The starting design is a 67-residue minibinder that rests two helices against its target, a TetR/AcrR family transcriptional regulator C-terminal domain-containing protein from Bacilli. All structures and outcomes here are computed predictions, not laboratory measurements.

Target sequence: MGMSQFSKRAFADAFENMLISTPIEKIRITHLAKKVGTSPQTFYYHFKDKYDLIAWIYLQDYANVTSNQTQTFSATQLLQMNMVLHQRKHFYRKVFTDQSQNAIEGYAITHQMKHLRKAVTEWQSSPITIDQEMAILYHQYGVLNLFKDWLFDRLPIDVHTLSQFQYDRTPDFLKKALNSDDFENLQ

Starting binder: MITVDEFFKEAGKLIDLVVKHMPEKRQLAEDLEDLIEKALKGEMSRDDANLYKKIKKEVVERLKAEQ

Computed backbone of the complex, before any changes:
């Protein structure tokens, strides 16, 4: 783990601990930096704001699953992702009930779209089309909202059924892009 | 007016300077944090811009007095 990732992880751990007793809107960057033993400017070097940090925690949970070198994009990979997120369910339940959830979702979708556009562009060696862009966005909204409904016990299915459905509805070009050798260098 | 990137770099530095040189005025650092969030949302008002200028002036004046 590099020095940058060590710093990001330290902020993430301190933030998650503060969230146990303090709502997201009341958590101050100056206090967070003090708990980590560093400066507010160090936080802003890594993150635009605390909602960007929350999105980074989500992306790290995702990255831990997707960087397994023996595993390609699959229903099993999505199952592992949903289970990893569920292990952090107290955090995500607070995130998805907070009044700032739209900002957090916006950061997460923006970061994920950047990742997926890059995978498709590299796979097809040409810019992503508007139809492909819309298909990926449509899919991302569906994946997120089914996950939220499942996380809050509003969707009476098991995690295997959820994960298989999310995989089956993934656009074929996106499945191909995520399973290409060129993309694996960017995960 | 400064660029968006210049604002965020400056605001972050001002927060550090408040924490280091003006610990008795913690509210200034919290106000700067709130202004950063508003700027990211595109929600900065004229009053917010005036508040930023006031805080910057106060920090600069403190640093001059300490030299």
């Amino acid at each position: 783990m590099g020095m940058s990732q060590f710093s990001k992880r330290a902020f993430a751990d301190a933030f998650e601990n503060m969230l146990i007793s303090t709502p997201i809107e009341k958590i101050r960057i100056t206090h967070l930096a003090k708990k980590v033993g560093t400066s507010p400017q160090t936080f802003y070097y890594h993150f635009k704001d605390k909602y960007d940090l929350i999105a980074w925690i989500y992306l790290q949970d995702y990255a831990n699953v997707t960087s397994n070198q023996t595993q390609t994009f699959s229903a099993t990979q999505l199952l592992q992702m949903n289970m990893v997120l569920h292990q952090r369910k107290h955090f995500y339940r607070k995130v998805f009930t907070d009044q700032s959830q739209n900002a957090i979702e916006g950061y997460a979708i923006t970061h994920q779209m950047k990742h997926l556009r890059k995978a498709v562009t590299e796979w097809q060696s040409s810019p992503i089309t508007i139809d492909q862009e819309m298909a990926i966005l449509y899919h991302q909204y569906g994946v997120l909202n089914l996950f939220k409904d499942w996380l809050f016990d509003r969707l009476p299915i098991d995690v295997h059924t959820l994960s298989q459905f999310q995989y089956d509805r993934t656009p074929d070009f996106l499945k191909k892009a995520l399973n290409s050798d060129d993309f694996e260098n960017l995960q | 007016m400064i660029t968006v990137d210049e604002f965020f770099k400056e605001a972050g530095k001002l927060i550090d300077l408040v924490v280091k040189h003006m610990p008795e005025k913690r509210q200034l650092a919290e106000d700067l944090e709130d202004l950063i969030e508003k700027a990211l949302k595109g929600e900065m008002s004229r009053d917010d811009a005036n508040l930023y200028k006031k805080i910057k002036k106060e920090v600069v004046e403190r640093l001059k007095a300490e030299q």

On binder helix 1, Ile15 lies against target Pro40 and Tyr44, while Asp16 meets target Gln41. On helix 2, Glu30, Glu33 and Asp34 gather around target Arg28, Ile36 touches target Tyr44, and Leu40 reaches target Lys48 and Asp49. Each mutant alters the working design, meaning the best binder so far, and is compared with it.

## Mutant 1: positions 21 and 33

What happens on changing His21 to Gly and Glu33 to Ala? His21 has no stable target contact. Glu33 touches target Arg28 and Ile29, with a salt bridge to the former and a hydrogen bond to the latter's backbone.

Result: A large predicted loss. The mutant cannot be placed reliably on the target. Alanine cannot make glutamate's polar contacts, and glycine may loosen helix 1, so either could be responsible.

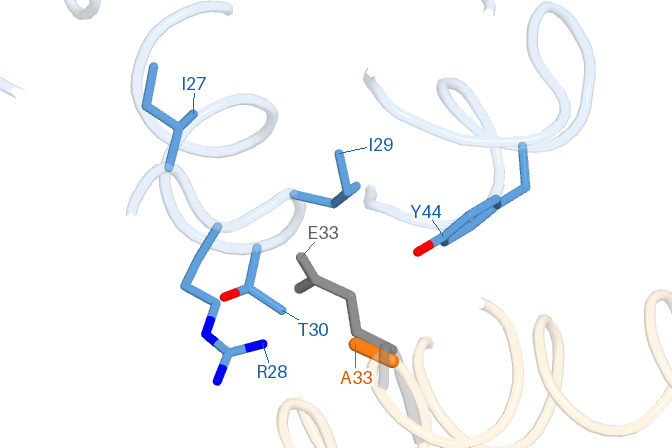
Glu33 (gray) to Ala (orange), overlaid on the earlier pose, with target Ile27, Arg28, Ile29, Thr30 and Tyr44 (blue). Here and below, any dashes link polar atoms that lie close in one sampled model; the description keeps to bonds found in a majority of the models.

## Mutant 2: position 8

Phe8, on helix 1, has no consistent target partner. What does Phe8 to Ile do?

Result: The mutant ranks higher and becomes the working design. Ile8 nestles against target Tyr44 and Lys48, and binder Asp5 gains a salt bridge to that lysine. The smaller hydrophobic side chain probably fits this surface better.

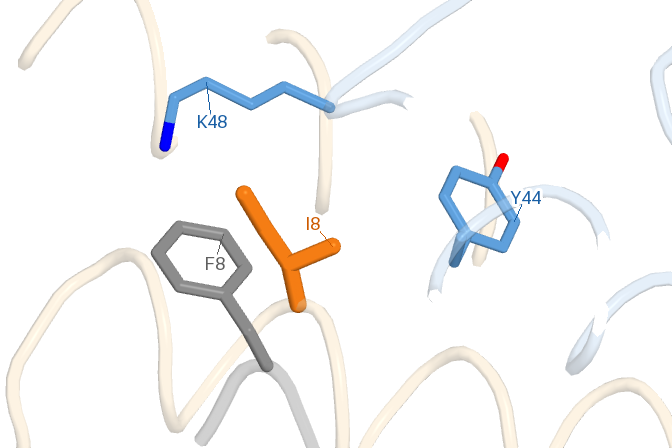
Phe8 to Ile, beside target Tyr44 and Lys48.

## Mutant 3: position 26

How does Arg26 to Glu fare, reversing a charge on helix 2 that has no lasting target contact?

Result: A predicted gain, and Glu26 is kept. It hydrogen-bonds to target His31, and an acid may also be more welcome near the target's positive Arg28.

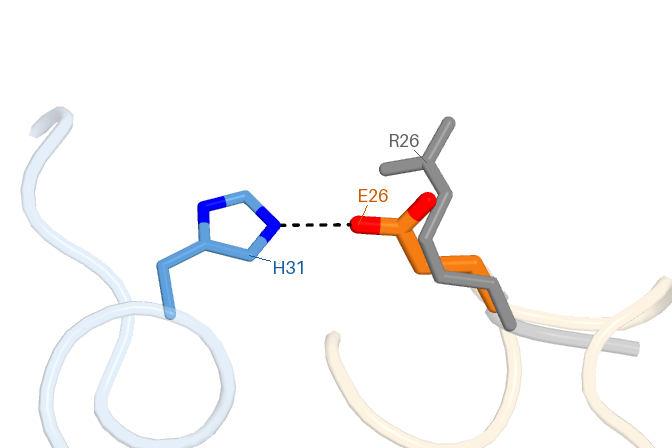
Arg26 to Glu, with target His31.

## Mutant 4: positions 16 and 30

Asp16 touches target Gln41 and hydrogen-bonds to its backbone and to target Ser39. Glu30 forms a salt bridge with target Arg28. What comes of shortening both, Asp16 to Ser and Glu30 to Asp?

Result: The pair is computed to be favorable, and both carry forward. Ser16 retains only the backbone bond, while Asp30 preserves the salt bridge. These contacts do not explain the gain.

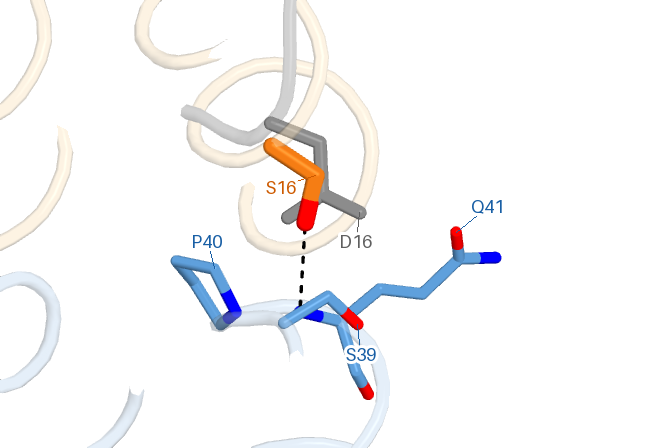
Asp16 to Ser, near target Ser39, Pro40 and Gln41.

## Mutant 5: position 8

Ile8 leans on target Tyr44 and Lys48. What if Ile8 to Asp puts a negative charge there?

Result: This ranks far lower, with no dependable binding pose. Despite the nearby lysine, the site seems to need nonpolar contact, and stripping water from aspartate is costly.

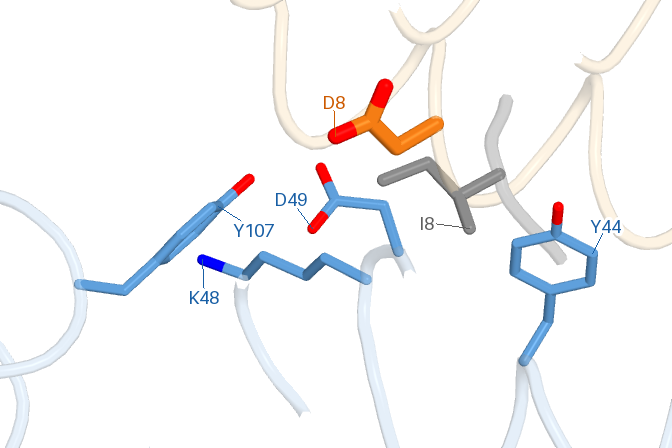
Ile8 to Asp, with target Tyr44, Lys48, Asp49 and Tyr107.

## Mutant 6: positions 8 and 16

How do two aromatics fare, Ile8 to Trp and Ser16 to Tyr? Ile8 contacts target Tyr44 and Lys48, and Ser16 bonds to the target's Gln41 backbone.

Result: They are computed to be strongly unfavorable, and no clear pose emerges. Crowding is plausible at either position.

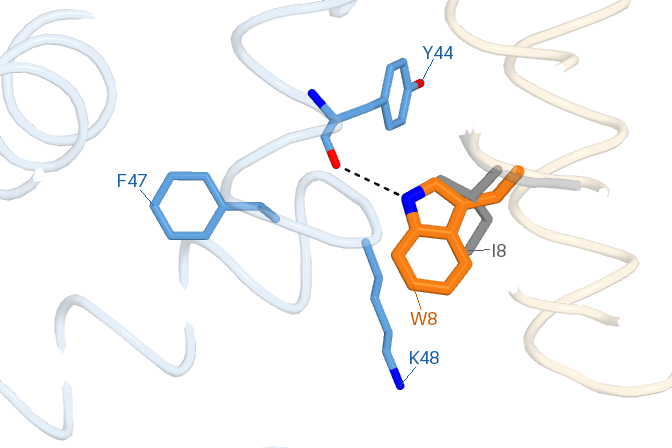
Ile8 to Trp, with target Tyr44, Phe47 and Lys48.

## Mutant 7: position 33

Glu33 pairs with target Arg28 and bonds to the target's Ile29 backbone. What is the effect of Glu33 to Ile alone?

Result: The predicted loss is large, and the binder's placement becomes uncertain. Isoleucine offers packing but no charge or side-chain hydrogen bonds, suggesting that the carboxylate anchors the interface.

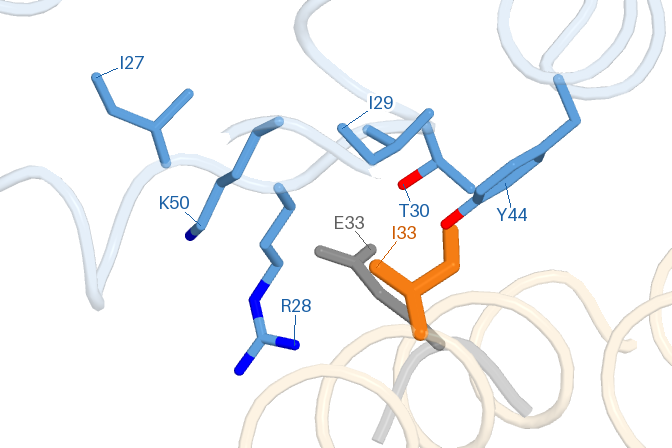
Glu33 to Ile, among target Ile27, Arg28, Ile29, Thr30, Tyr44 and Lys50.

## Mutant 8: positions 30 and 40

On helix 2, Asp30 has a salt bridge to target Arg28, and Leu40 touches target Lys48 and Asp49. What follows from Asp30 to Tyr with Leu40 to Val?

Result: The mutant ranks higher, so both join the working design. Tyr30 lies against target Arg28 and His31, hydrogen-bonding to the histidine and, through its own backbone, to the arginine. Val40 touches only target Lys48.

Elsewhere, binder Glu33 adds hydrogen bonds to target Thr30, and binder Glu37 pairs with target Lys50, while binder Asp5 loses its salt bridge and Glu26 its hydrogen bond. Helix 2 may be better seated, though neither substitution can claim the credit alone.

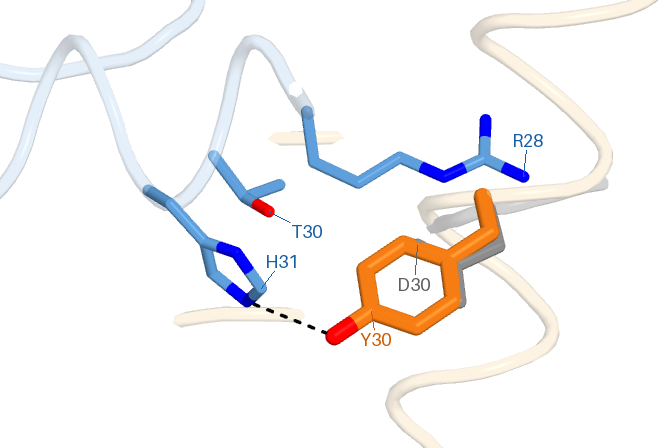
Asp30 to Tyr, beside target Arg28, Thr30 and His31.

## Mutant 9: positions 8 and 15

What about Ile8 to Asp together with Ile15 to Phe? Both isoleucines touch target Tyr44, with Ile8 also meeting target Lys48 and Ile15 target Pro40.

Result: A large predicted loss, without a trustworthy pose. Asp8 was damaging alone and could account for this, so little can be inferred about Phe15.

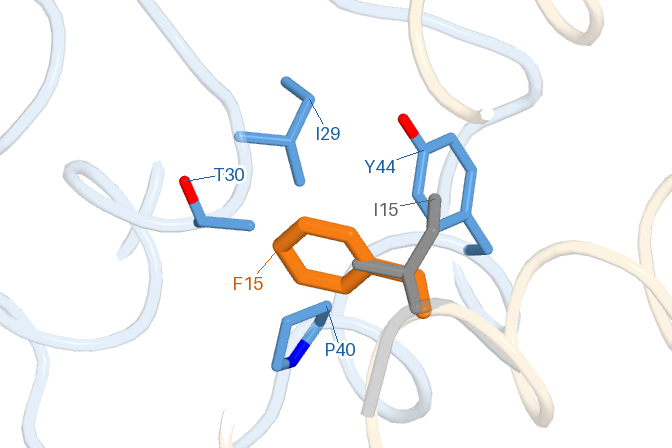
Ile15 to Phe, overlaid on the earlier pose, with target Ile29, Thr30, Pro40 and Tyr44.

## Mutant 10: position 15

Ile15 sits against target Pro40 and Tyr44. How does the interface respond to Ile15 to Trp?

Result: The substitution is computed to be unfavorable. The binder shifts, bringing Trp15 against target Thr30, Ala33, Lys34, Ser39 and Pro40, with a hydrogen bond to the threonine. Binder Ile8 leaves target Tyr44 and Lys48 for Gln41. The bulky ring apparently gains its contacts at the expense of better packing around target Tyr44.

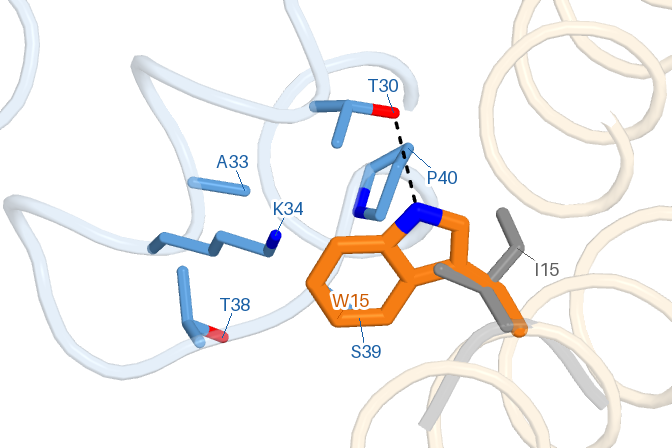
Ile15 to Trp, with the earlier binder overlaid on the mutant's pose, near target Thr30, Ala33, Lys34, Thr38, Ser39 and Pro40.

## Mutant 11: positions 8 and 30

Ile8 contacts target Tyr44 and Lys48, while Tyr30 engages target Arg28 and His31. Where do Ile8 to Val and Tyr30 to Asp leave the design?

Result: It ranks about the same, and the working design stands. Val8 keeps isoleucine's partners, and Asp30 pairs with target Arg28. The binder's Asp5 and Glu26 contacts return, but Glu33 loses its bonds to target Thr30. These exchanges may roughly cancel.

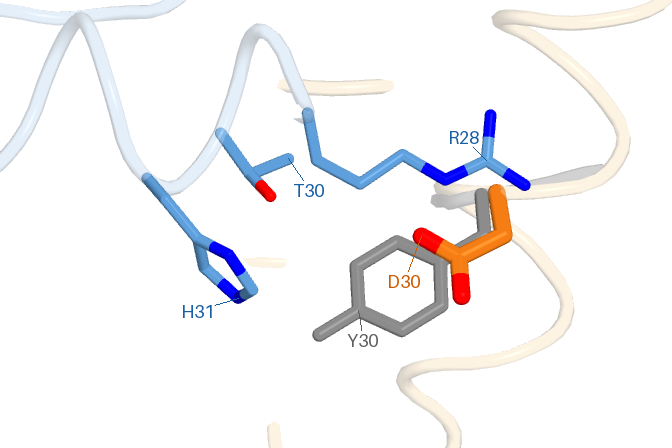
Tyr30 to Asp, with target Arg28, Thr30 and His31.

## Mutant 12: positions 16 and 19

On helix 1, Ser16 bonds to the target's Gln41 backbone and Val19 rests on target Thr30. What do Ser16 to Asp and Val19 to Asp do together?

Result: The mutant ranks far lower. In a shifted pose, Asp16 and Asp19 form salt bridges with target Lys34 and Arg28, respectively. Binder Ile8 loses target Lys48, and Ile15 loses target Pro40. The added charges may draw the helix away from its preferred packing.

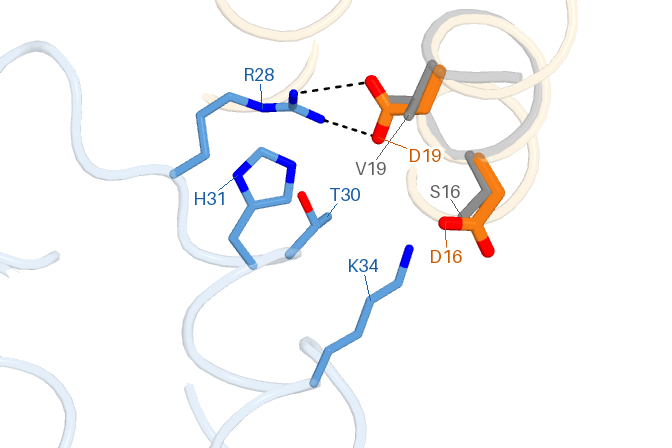
Val19 to Asp and Ser16 to Asp, with the earlier binder overlaid on the mutant's pose, near target Arg28, Thr30, His31 and Lys34.

## Mutant 13: position 13

Lys13, on helix 1, touches target Gln41. How does Lys13 to Asp compare?

Result: The prediction is essentially unchanged, and Lys13 stays. Asp13 keeps the contact and adds a hydrogen bond to target Gln41, perhaps merely replacing one with water.

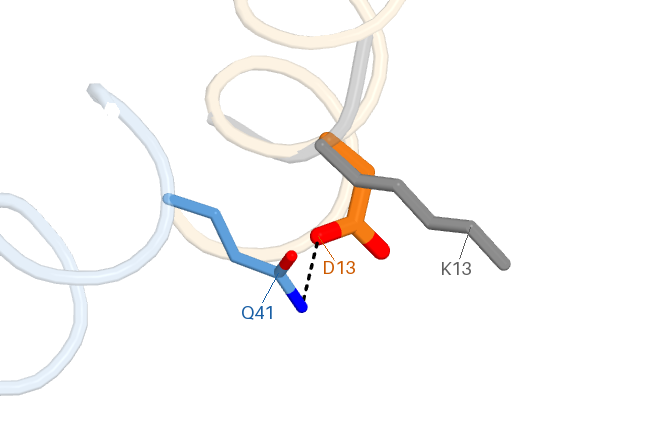
Lys13 to Asp, beside target Gln41.

## Mutant 14: position 16

What does Ser16 to Asp do alone, where serine bonds to the target's Gln41 backbone?

Result: It is computed to be about neutral, so Ser16 remains. Asp16 keeps that bond, packs against the glutamine and hydrogen-bonds to target Ser39. This tolerance points to Asp19, alone or combined with Asp16, as the problem in mutant 12.

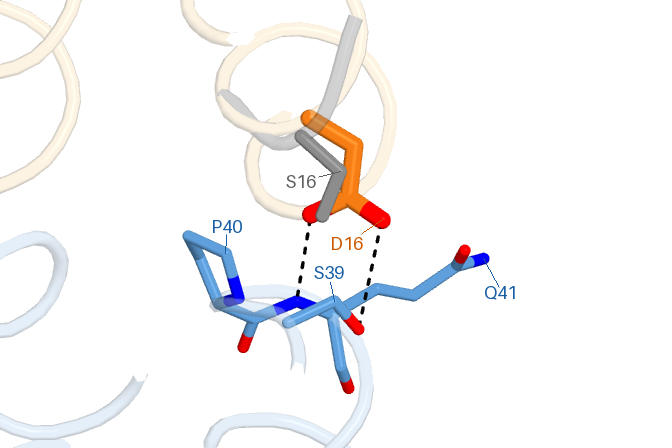
Ser16 to Asp, with target Ser39, Pro40 and Gln41.

## Mutant 15: positions 16 and 33

What happens with Ser16 to Pro and Glu33 to Ile? Ser16 bonds to the target's Gln41 backbone, and Glu33 holds target Arg28, Ile29 and Thr30.

Result: The pair brings a large predicted loss and no convincing pose. Ile33 was already harmful alone, and proline may additionally distort helix 1.

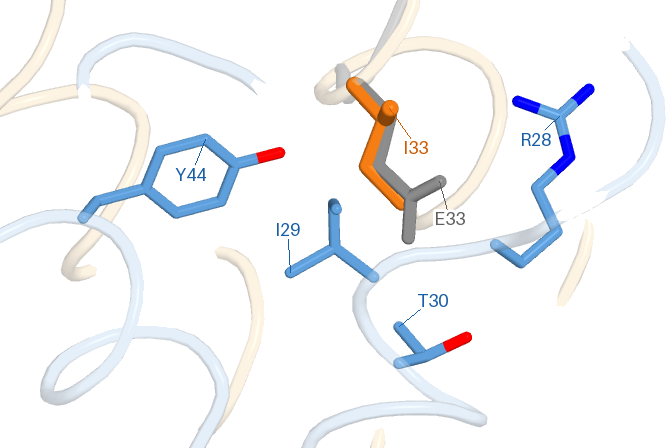
Glu33 to Ile, overlaid on the earlier pose, with target Arg28, Ile29, Thr30 and Tyr44.

## What the target wants

The best design overall is mutant 8, which ranks far higher than the start and has a confidently predicted interface. It carries Phe8 to Ile, Asp16 to Ser, Arg26 to Glu, Glu30 to Tyr (by way of Asp) and Leu40 to Val.

Final binder: MITVDEFIKEAGKLISLVVKHMPEKEQLAYDLEDLIEKAVKGEMSRDDANLYKKIKKEVVERLKAEQ

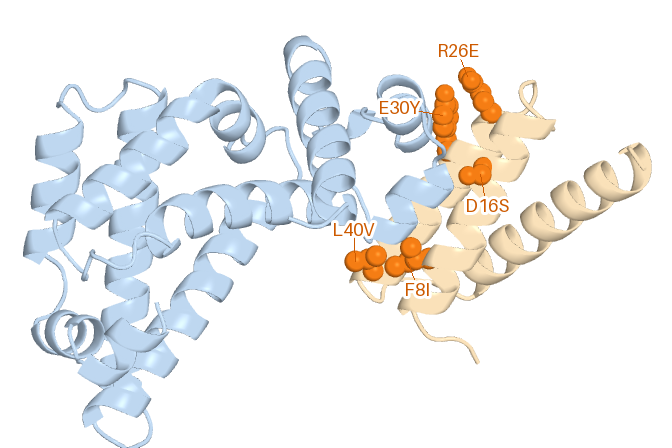
The final complex, with the target pale blue, the binder pale orange and side chains that differ from the start as orange spheres.

On binder helix 2, the predictions favor glutamate at 33, where it engages target Arg28, Ile29 and Thr30. Binder Asp34 and Glu37 add salt bridges and Ile36 adds packing, though none was varied. Glutamate ranks above arginine at 26. Tyrosine and aspartate both appear workable at 30, as does valine at 40, each judged only in paired substitutions.

On helix 1, they favor compact aliphatic side chains around target Tyr44: isoleucine or probably valine at 8, and isoleucine at 15. Near target Gln41 there is more freedom, with lysine or aspartate accepted at binder position 13 and serine or aspartate at 16.

The predictions argue against a nonpolar residue at binder position 33, aspartate at 8 and probably 19, and large aromatics at 8 or 15. Extra contacts seem a poor trade when they pull those two isoleucines out of place.